The binder covers a surface of Rpo8, a subunit of the DNA-directed RNA polymerase of Aeropyrum, made up of largely hydrophobic strands and the loops that flank them. It is a 69-residue minibinder and lays its first and third helices against this face. Structures and outcomes alike are computed, with nothing measured in the laboratory.

Target sequence: MAKKLDLKIESMEPGKLQGQLIATAKSKKATVMFDVIKDLVPLSEGDRIVIEVLEEKPKSLDKYVFCGHGYKVPSEKSGVDILSVWGILFVFEPQIELELDKKYYVCISKRERRRSRKKAS

Starting binder: DRIKELIRLETRRQVVADLIEEGKTDDKELLKQLDEVIEAVRNGDDSEESYQKRNAAQKAYFKIMKAVN

Predicted structure:
């Protein structure tokens, strides 16, 4: 099963540890909160990103700024899925209906800002 | 919260253990650092010294992850 979320990073707040940020990325229907390690993953507020949750490793990793392997963990809050991906937490609200203890790849790519192409005559 | 932090740390420990088994790192000291930090979190030790150890373990872990990836 594959899930693909097109989001905008609305905030990046400091976490409790040095160099740790907590990103909140949103679309009209979904919110994903996740850890960002400042020097490892080049993400900033205002970035448009795609988060993919995959059962199999992608054949190419070239487009991703992050791609890790992890598992769904129990959530104390209903309607939310939490994945631990190489020890980086991703919190999906609403839940994306993942199986407990099954492993997934979570991969992040940045959308490039697309300029309108004007045709020269 | 403490449960989420334990999940982060236990996942990181397993990743390091697997990398050592695969021969991609030999940093057995990081396993010891992670075990120490996991125990501190389980015991509710939120002292500045505990946070310094948590910071050090996180830095060492992601340094390895950057080098392997």
């Amino acid at each position: 099963m594959a899930k693909k979320l097109d989001l905008k990073i609305e905030s990046m707040e400091p976490g409790k540890l040095q160099g740790q940020l907590i990103a909140t990325a949103k679309s009209k229907k979904a919110t994903v909160m996740f850890d960002v390690i400042k020097d490892l993953v080049p993400l900033s507020e205002g970035d448009r990103i795609v988060i993919e949750v995959l059962e199999e490793k992608p054949k190419s990793l070239d487009k991703y700024v992050f791609c890790g392997h992890g598992y769904k963990v129990p959530s104390e809050k209903s309607g939310v899925d939490i994945l631990s991906v190489w020890g980086i937490l991703f919190v999906f609200e609403p839940q994306i209906e993942l199986e407990l203890d099954k492993k997934y790849y979570v991969c992040i790519s940045k959308r490039e800002r697309r300029r309108s192409r004007k045709k020269a005559s | 919260d403490r449960i989420k932090e334990l999940i982060r740390l236990e996942t990181r420990r397993q990743v390091v253990a697997d990398l050592i088994e695969e021969g991609k790192t030999d940093d057995k000291e990081l396993l010891k650092q992670l075990d120490e930090v996991i125990e501190a979190v389980r015991n509710g030790d939120d002292s500045e010294e505990s946070y310094q150890k948590r910071n050090a373990a996180q830095k060492a872990y992601f340094k390895i992850m950057k080098a392997v990836n």

Each trial alters the parent sequence, the best design so far. Mutated residues belong to the binder, and the partners they contact to the target.

The first trial is Thr11→Glu/Asn55→Val/Val68→Leu. Thr11 hydrogen-bonds to Tyr71 and Ser84, Asn55 bonds to the Gln18 backbone, and Val68 has no steady partner. Swapping these in is predicted to leave a much weaker binder. Glu11 only rests on Ser84 and Val55 grazes its loop, so lost hydrogen bonds at either site may be responsible.

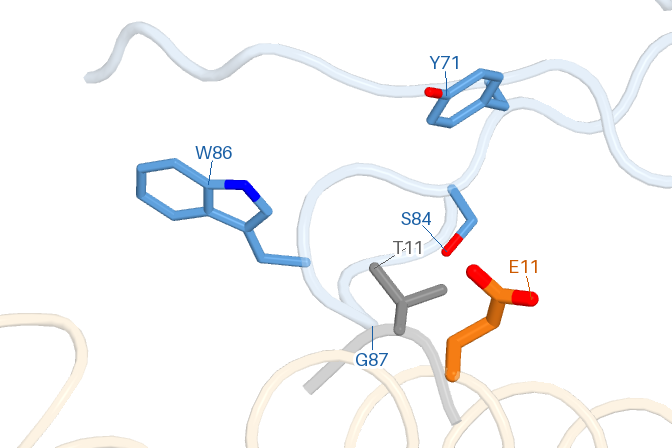
Thr11→Glu near Tyr71, Ser84 and Trp86, with the old side chain gray, the new orange and target residues blue. Dashes in these pictures mark polar contacts in a single prediction; the text counts only contacts that most of the models share.

In Lys4→Leu/Met65→Ile, the original residues lie against Leu89 and Trp86, respectively. Tighter binding is computed, and the pair is carried forward. Both keep their partners, and binder Ile7 also reaches Leu89. Branched hydrocarbons plausibly suit these nonpolar surfaces, though neither mutation can be credited alone.

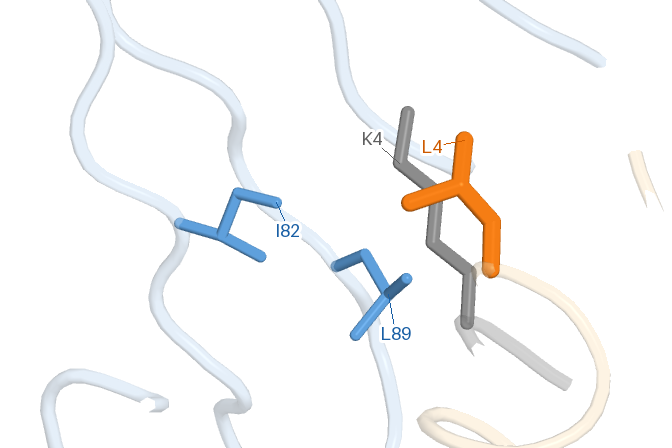
Lys4→Leu beside Ile82 and Leu89.

Arg54→Lys alters a helix 3 residue resting on Leu17. It is predicted to be unfavorable for binding. Lysine still touches Leu17, and binder Glu5 gains a salt bridge to Lys16, so the contacts do not explain the decline.

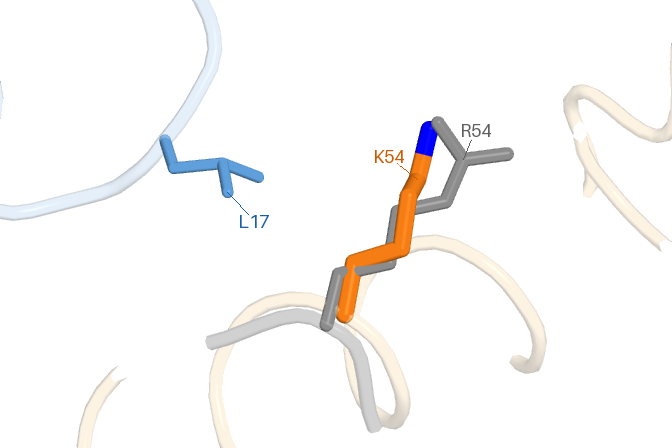
Arg54→Lys beside Leu17.

Tyr61→Asn replaces a ring that lies against Trp86 and hydrogen-bonds to its backbone. This makes modelled binding much weaker. Asparagine scarcely meets Trp86, and is probably too short for either role.

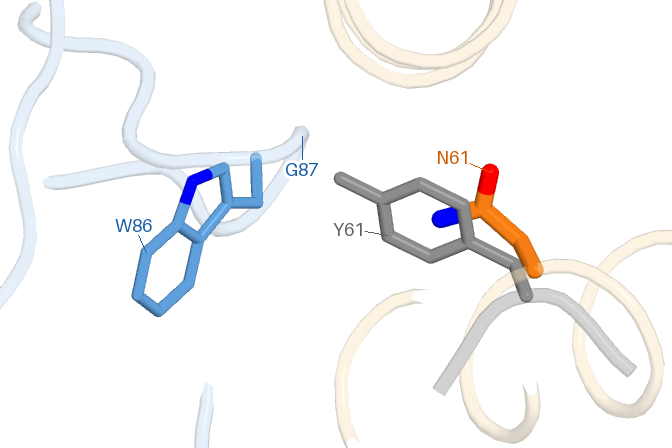
Tyr61→Asn near Trp86 and Gly87.

Arg12→Tyr/Ile65→Tyr/Asn69→Asp changes the residue bonded to the Gly87 backbone and two that touch Trp86. Predicted binding is severely impaired. No reliable pose emerges, leaving the cause unresolved.

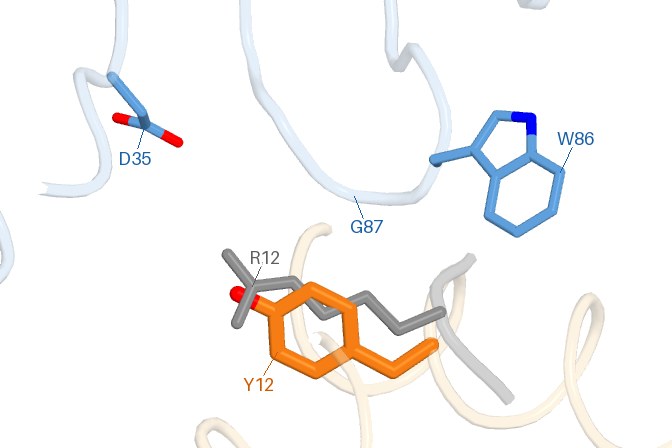
Arg12→Tyr near Asp35, Trp86 and Gly87.

Arg12→Lys changes only the residue bonded to Gly87. The swap is expected to leave a weaker binder. Lysine touches Gly87 without the hydrogen bond, suggesting that positive charge cannot replace the reach and geometry of the guanidinium group.

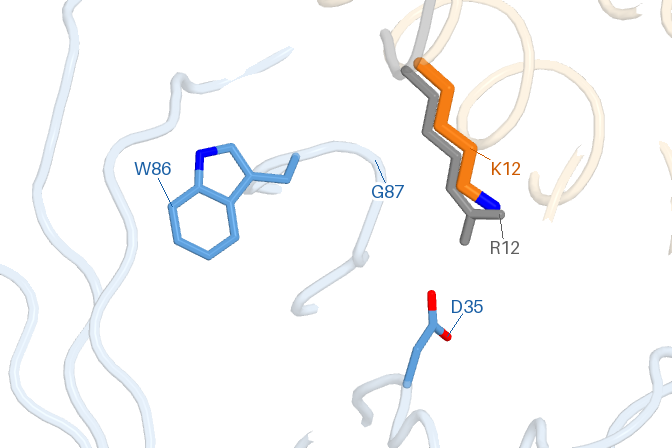
Arg12→Lys near Asp35, Trp86 and Gly87.

In Arg8→Ile/Asn55→His/Phe62→Tyr, Arg8 starts out salt-bridged to Asp35, Asn55 bonded to Gln18, and Phe62 nestled against Ile37, Leu40 and Ile88. Far weaker binding is computed. The binder's placement is uncertain; isoleucine cannot form the salt bridge, but its share of the loss is unknown.

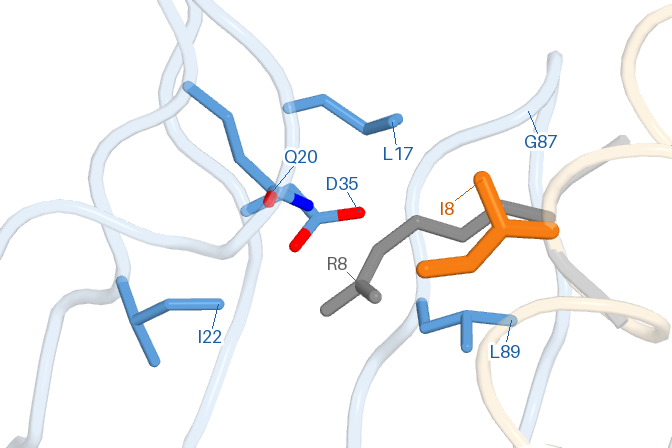
Arg8→Ile near Asp35 and Leu89.

Ile3→Leu/Ile7→Gln/Arg12→Ser involves Ile3, which has no steady partner, Ile7, which covers Val73 and Leu89, and the Gly87-bonded Arg12. The combination is predicted to be highly unfavorable and gives no dependable pose. Polarity on a hydrophobic patch and a shortened position 12 are both plausible causes.

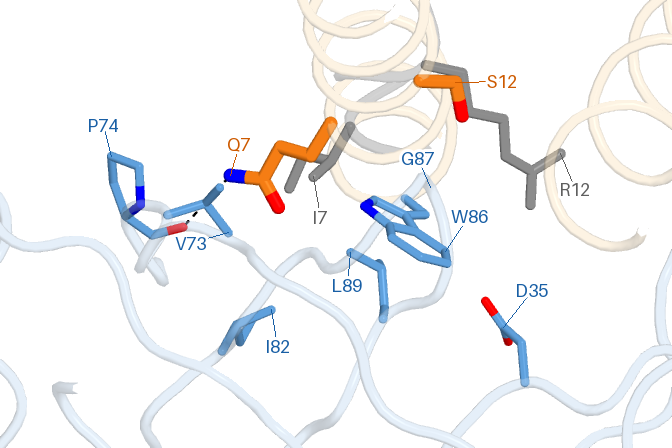
Ile7→Gln/Arg12→Ser near Val73, Gly87 and Leu89.

Phe62→Tyr alone adds a hydroxyl to the ring facing Ile37, Leu40 and Ile88. It makes computed binding about the same, and the parent sequence stands. Tyrosine keeps only Ile37, but new contacts elsewhere, including binder Leu19 with Trp86, may compensate. By itself, it seems unlikely to explain the earlier triple mutant's decline.

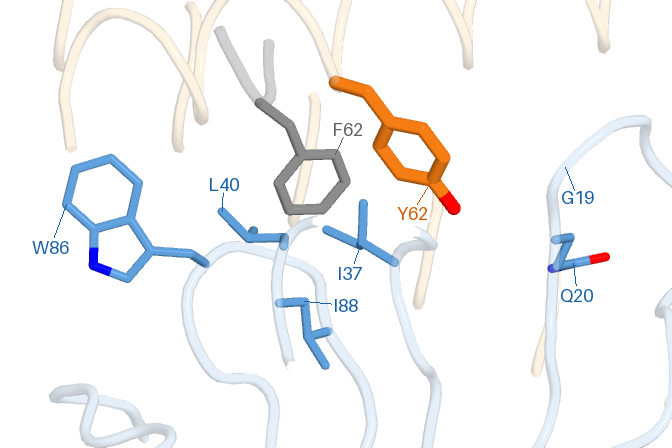
Phe62→Tyr among Ile37, Leu40 and Ile88.

Ile3→Glu places an acid at a helix 1 position without steady contact. Predicted binding is improved, and the mutation joins the parent sequence. Glu3 hydrogen-bonds to Ser75 and the Glu76 backbone and forms a salt bridge with Lys77, gains that apparently outweigh the like charge of Glu76.

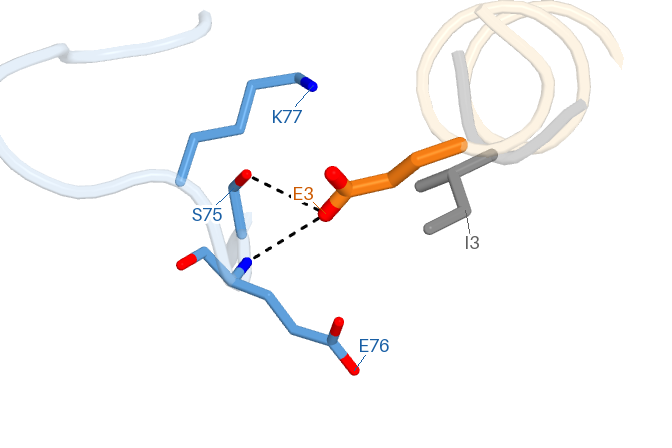
Ile3→Glu beside Ser75, Glu76 and Lys77.

Arg54→Lys recurs in this background, where arginine still rests on Leu17. The swap is again expected to leave a weaker binder. Lysine keeps the contact, though binder Asn55 loses its own with Leu17. Arginine's broader end may cover this loop better.

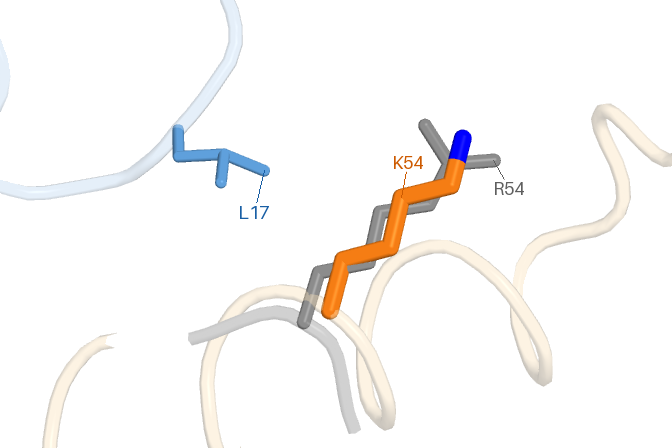
Arg54→Lys next to Leu17.

Arg12→Met puts a neutral chain in place of the one bonded to Gly87. Much weaker binding is computed. Methionine touches Gly87 without bonding, and binder Tyr51 and Arg54 slip off Leu17. Like lysine, it loses the hydrogen bond, and losing the charge too may explain the larger fall.

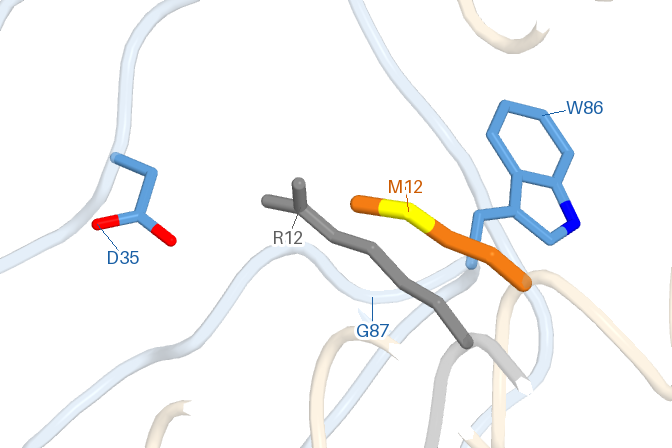
Arg12→Met near Asp35, Trp86 and Gly87.

Asn55→Val alone removes an amide that touches Leu17 and Gln18 and bonds to the latter's backbone. It is predicted to be unfavorable. Valine retains only Leu17, and although binder Tyr51 takes up a bond to the Gln18 backbone, this apparently falls short of replacing asparagine's.

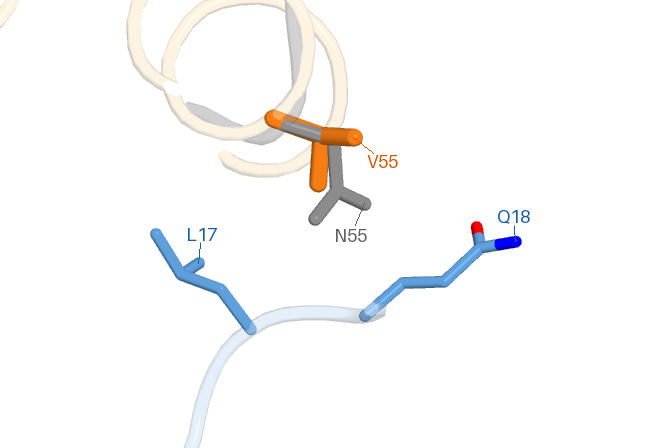
Asn55→Val beside Leu17 and Gln18.

Glu3→Ile/Ser50→Ala changes the acid engaging Ser75, Glu76 and Lys77, along with a serine lacking steady contact. This makes modelled binding much weaker. Neither new residue holds the target. Losing the Glu3 network is the likely cause, although Ala50 may contribute.

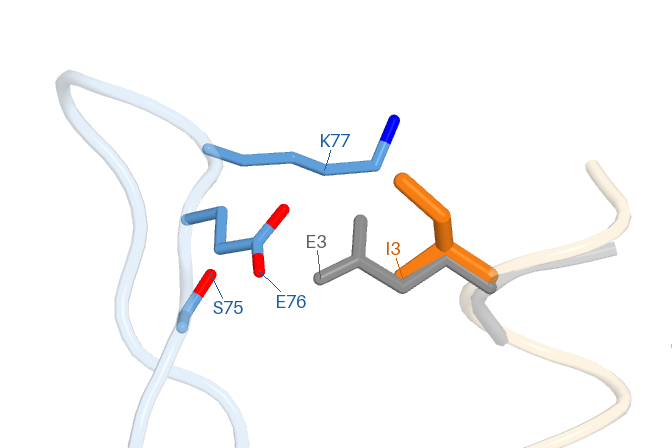
Glu3→Ile near Ser75, Glu76 and Lys77.

Ile7→Val/Gln58→Ala/Tyr61→Phe trims the residue on Val73 and Leu89 and those bonded to the Gln18 and Trp86 backbones. Predicted binding is greatly impaired. Val7 keeps its partners, but both backbone bonds vanish, as do the polar links of binder Glu3. These combined losses probably account for the result.

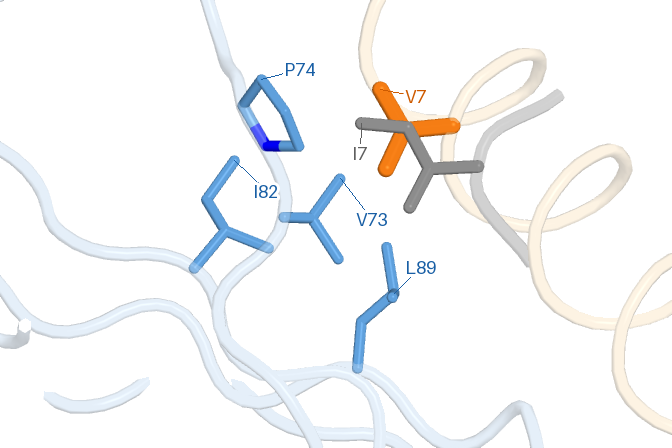
Ile7→Val near Val73 and Leu89.

In Ile7→Thr/Asn55→Glu/Ile65→Phe, the originals contact Val73 and Leu89, Leu17 and Gln18, and Trp86, respectively. Swapping them is expected to leave a weaker binder. All those contacts persist and Phe65 adds Leu40, but binder Glu3 loses its hydrogen bonds and salt bridge. Position 7 is smaller in both this trial and the previous one, so isoleucine may help seat the start of helix 1.

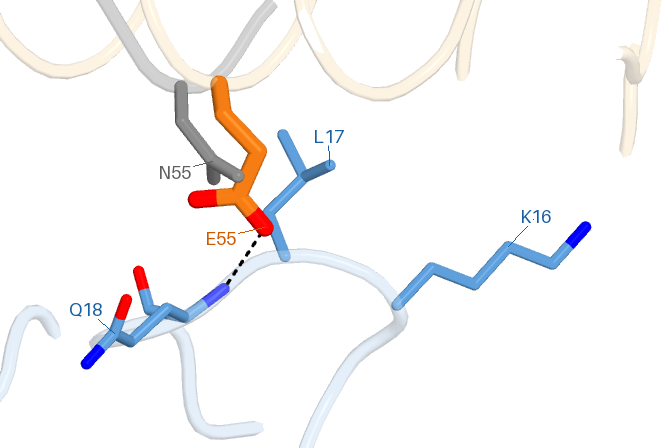
Asn55→Glu beside Lys16, Leu17 and Gln18.

Asp1→Leu replaces the N-terminal residue, which forms a salt bridge with Lys77. Far weaker binding is computed. Leucine finds no steady partner, and binder Glu3 loses its hydrogen bonds, suggesting that the two acids secure this loop together.

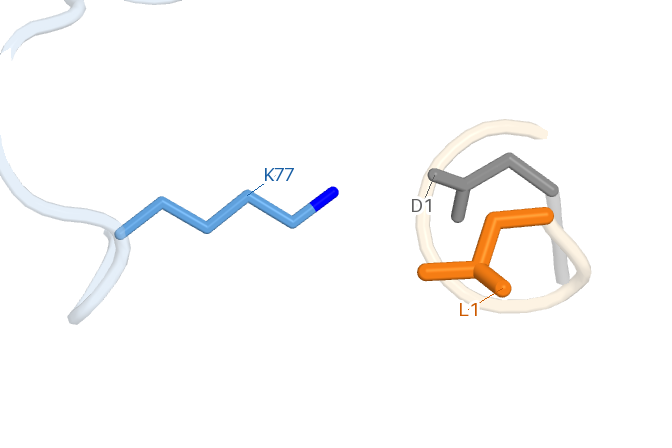
Asp1→Leu near Lys77.

Glu10→Val/Lys32→Arg/Gln58→Arg changes two residues without steady contacts, plus Gln58, which touches Leu17 and bonds to the Gln18 backbone. The set is predicted to be favorable and is kept. Arg58 preserves both interactions and reaches Gln20, while binder Lys66 gains a salt bridge to Asp39. Arginine's length may help, but Val10 and Arg32, though still free of the target, could act indirectly.

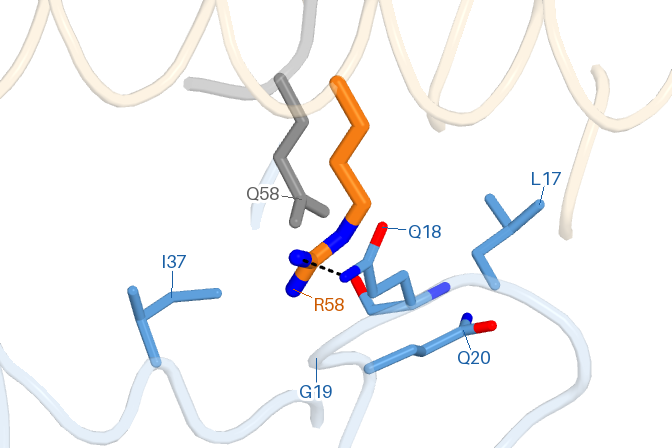
Gln58→Arg near Leu17, Gln18 and Gln20.

The best design overall carries Ile3→Glu/Lys4→Leu/Glu10→Val/Lys32→Arg/Gln58→Arg/Met65→Ile. It has a confidently modelled interface and is predicted to bind far better than the starting binder.

Final sequence: DRELELIRLVTRRQVVADLIEEGKTDDKELLRQLDEVIEAVRNGDDSEESYQKRNAARKAYFKIIKAVN

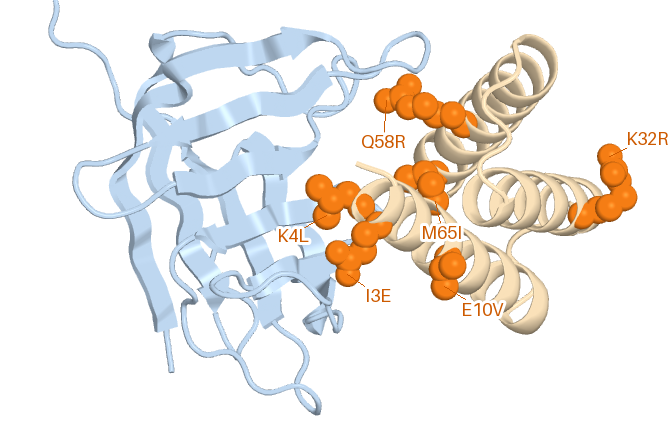
The final complex, with the target pale blue, the binder pale orange and side chains differing from the start as orange spheres.

Against this target, the predictions favor hydrophobic packing framed by well-placed polar groups. On helix 1 and the terminus before it, they favor acids at binder positions 1 and 3 for Lys77, branched hydrocarbons at 4 and 7 over Leu89 and Val73, and arginine at 12 for the Gly87 backbone. Arg8, paired with Asp35, and Thr11, bonded to Ser84, appear worth keeping, though neither is tested alone. On helix 3, they favor Arg54, Asn55 and Arg58 along the Leu17–Gln18 loop, Tyr61 and Ile65 at Trp86, and phenylalanine or tyrosine at 62 against Ile37. The changes to avoid are lysine for arginine at 12 or 54, a short side chain at 61, and nonpolar replacements that give up hydrogen bonds or salt bridges at 1, 3, 12 or 55.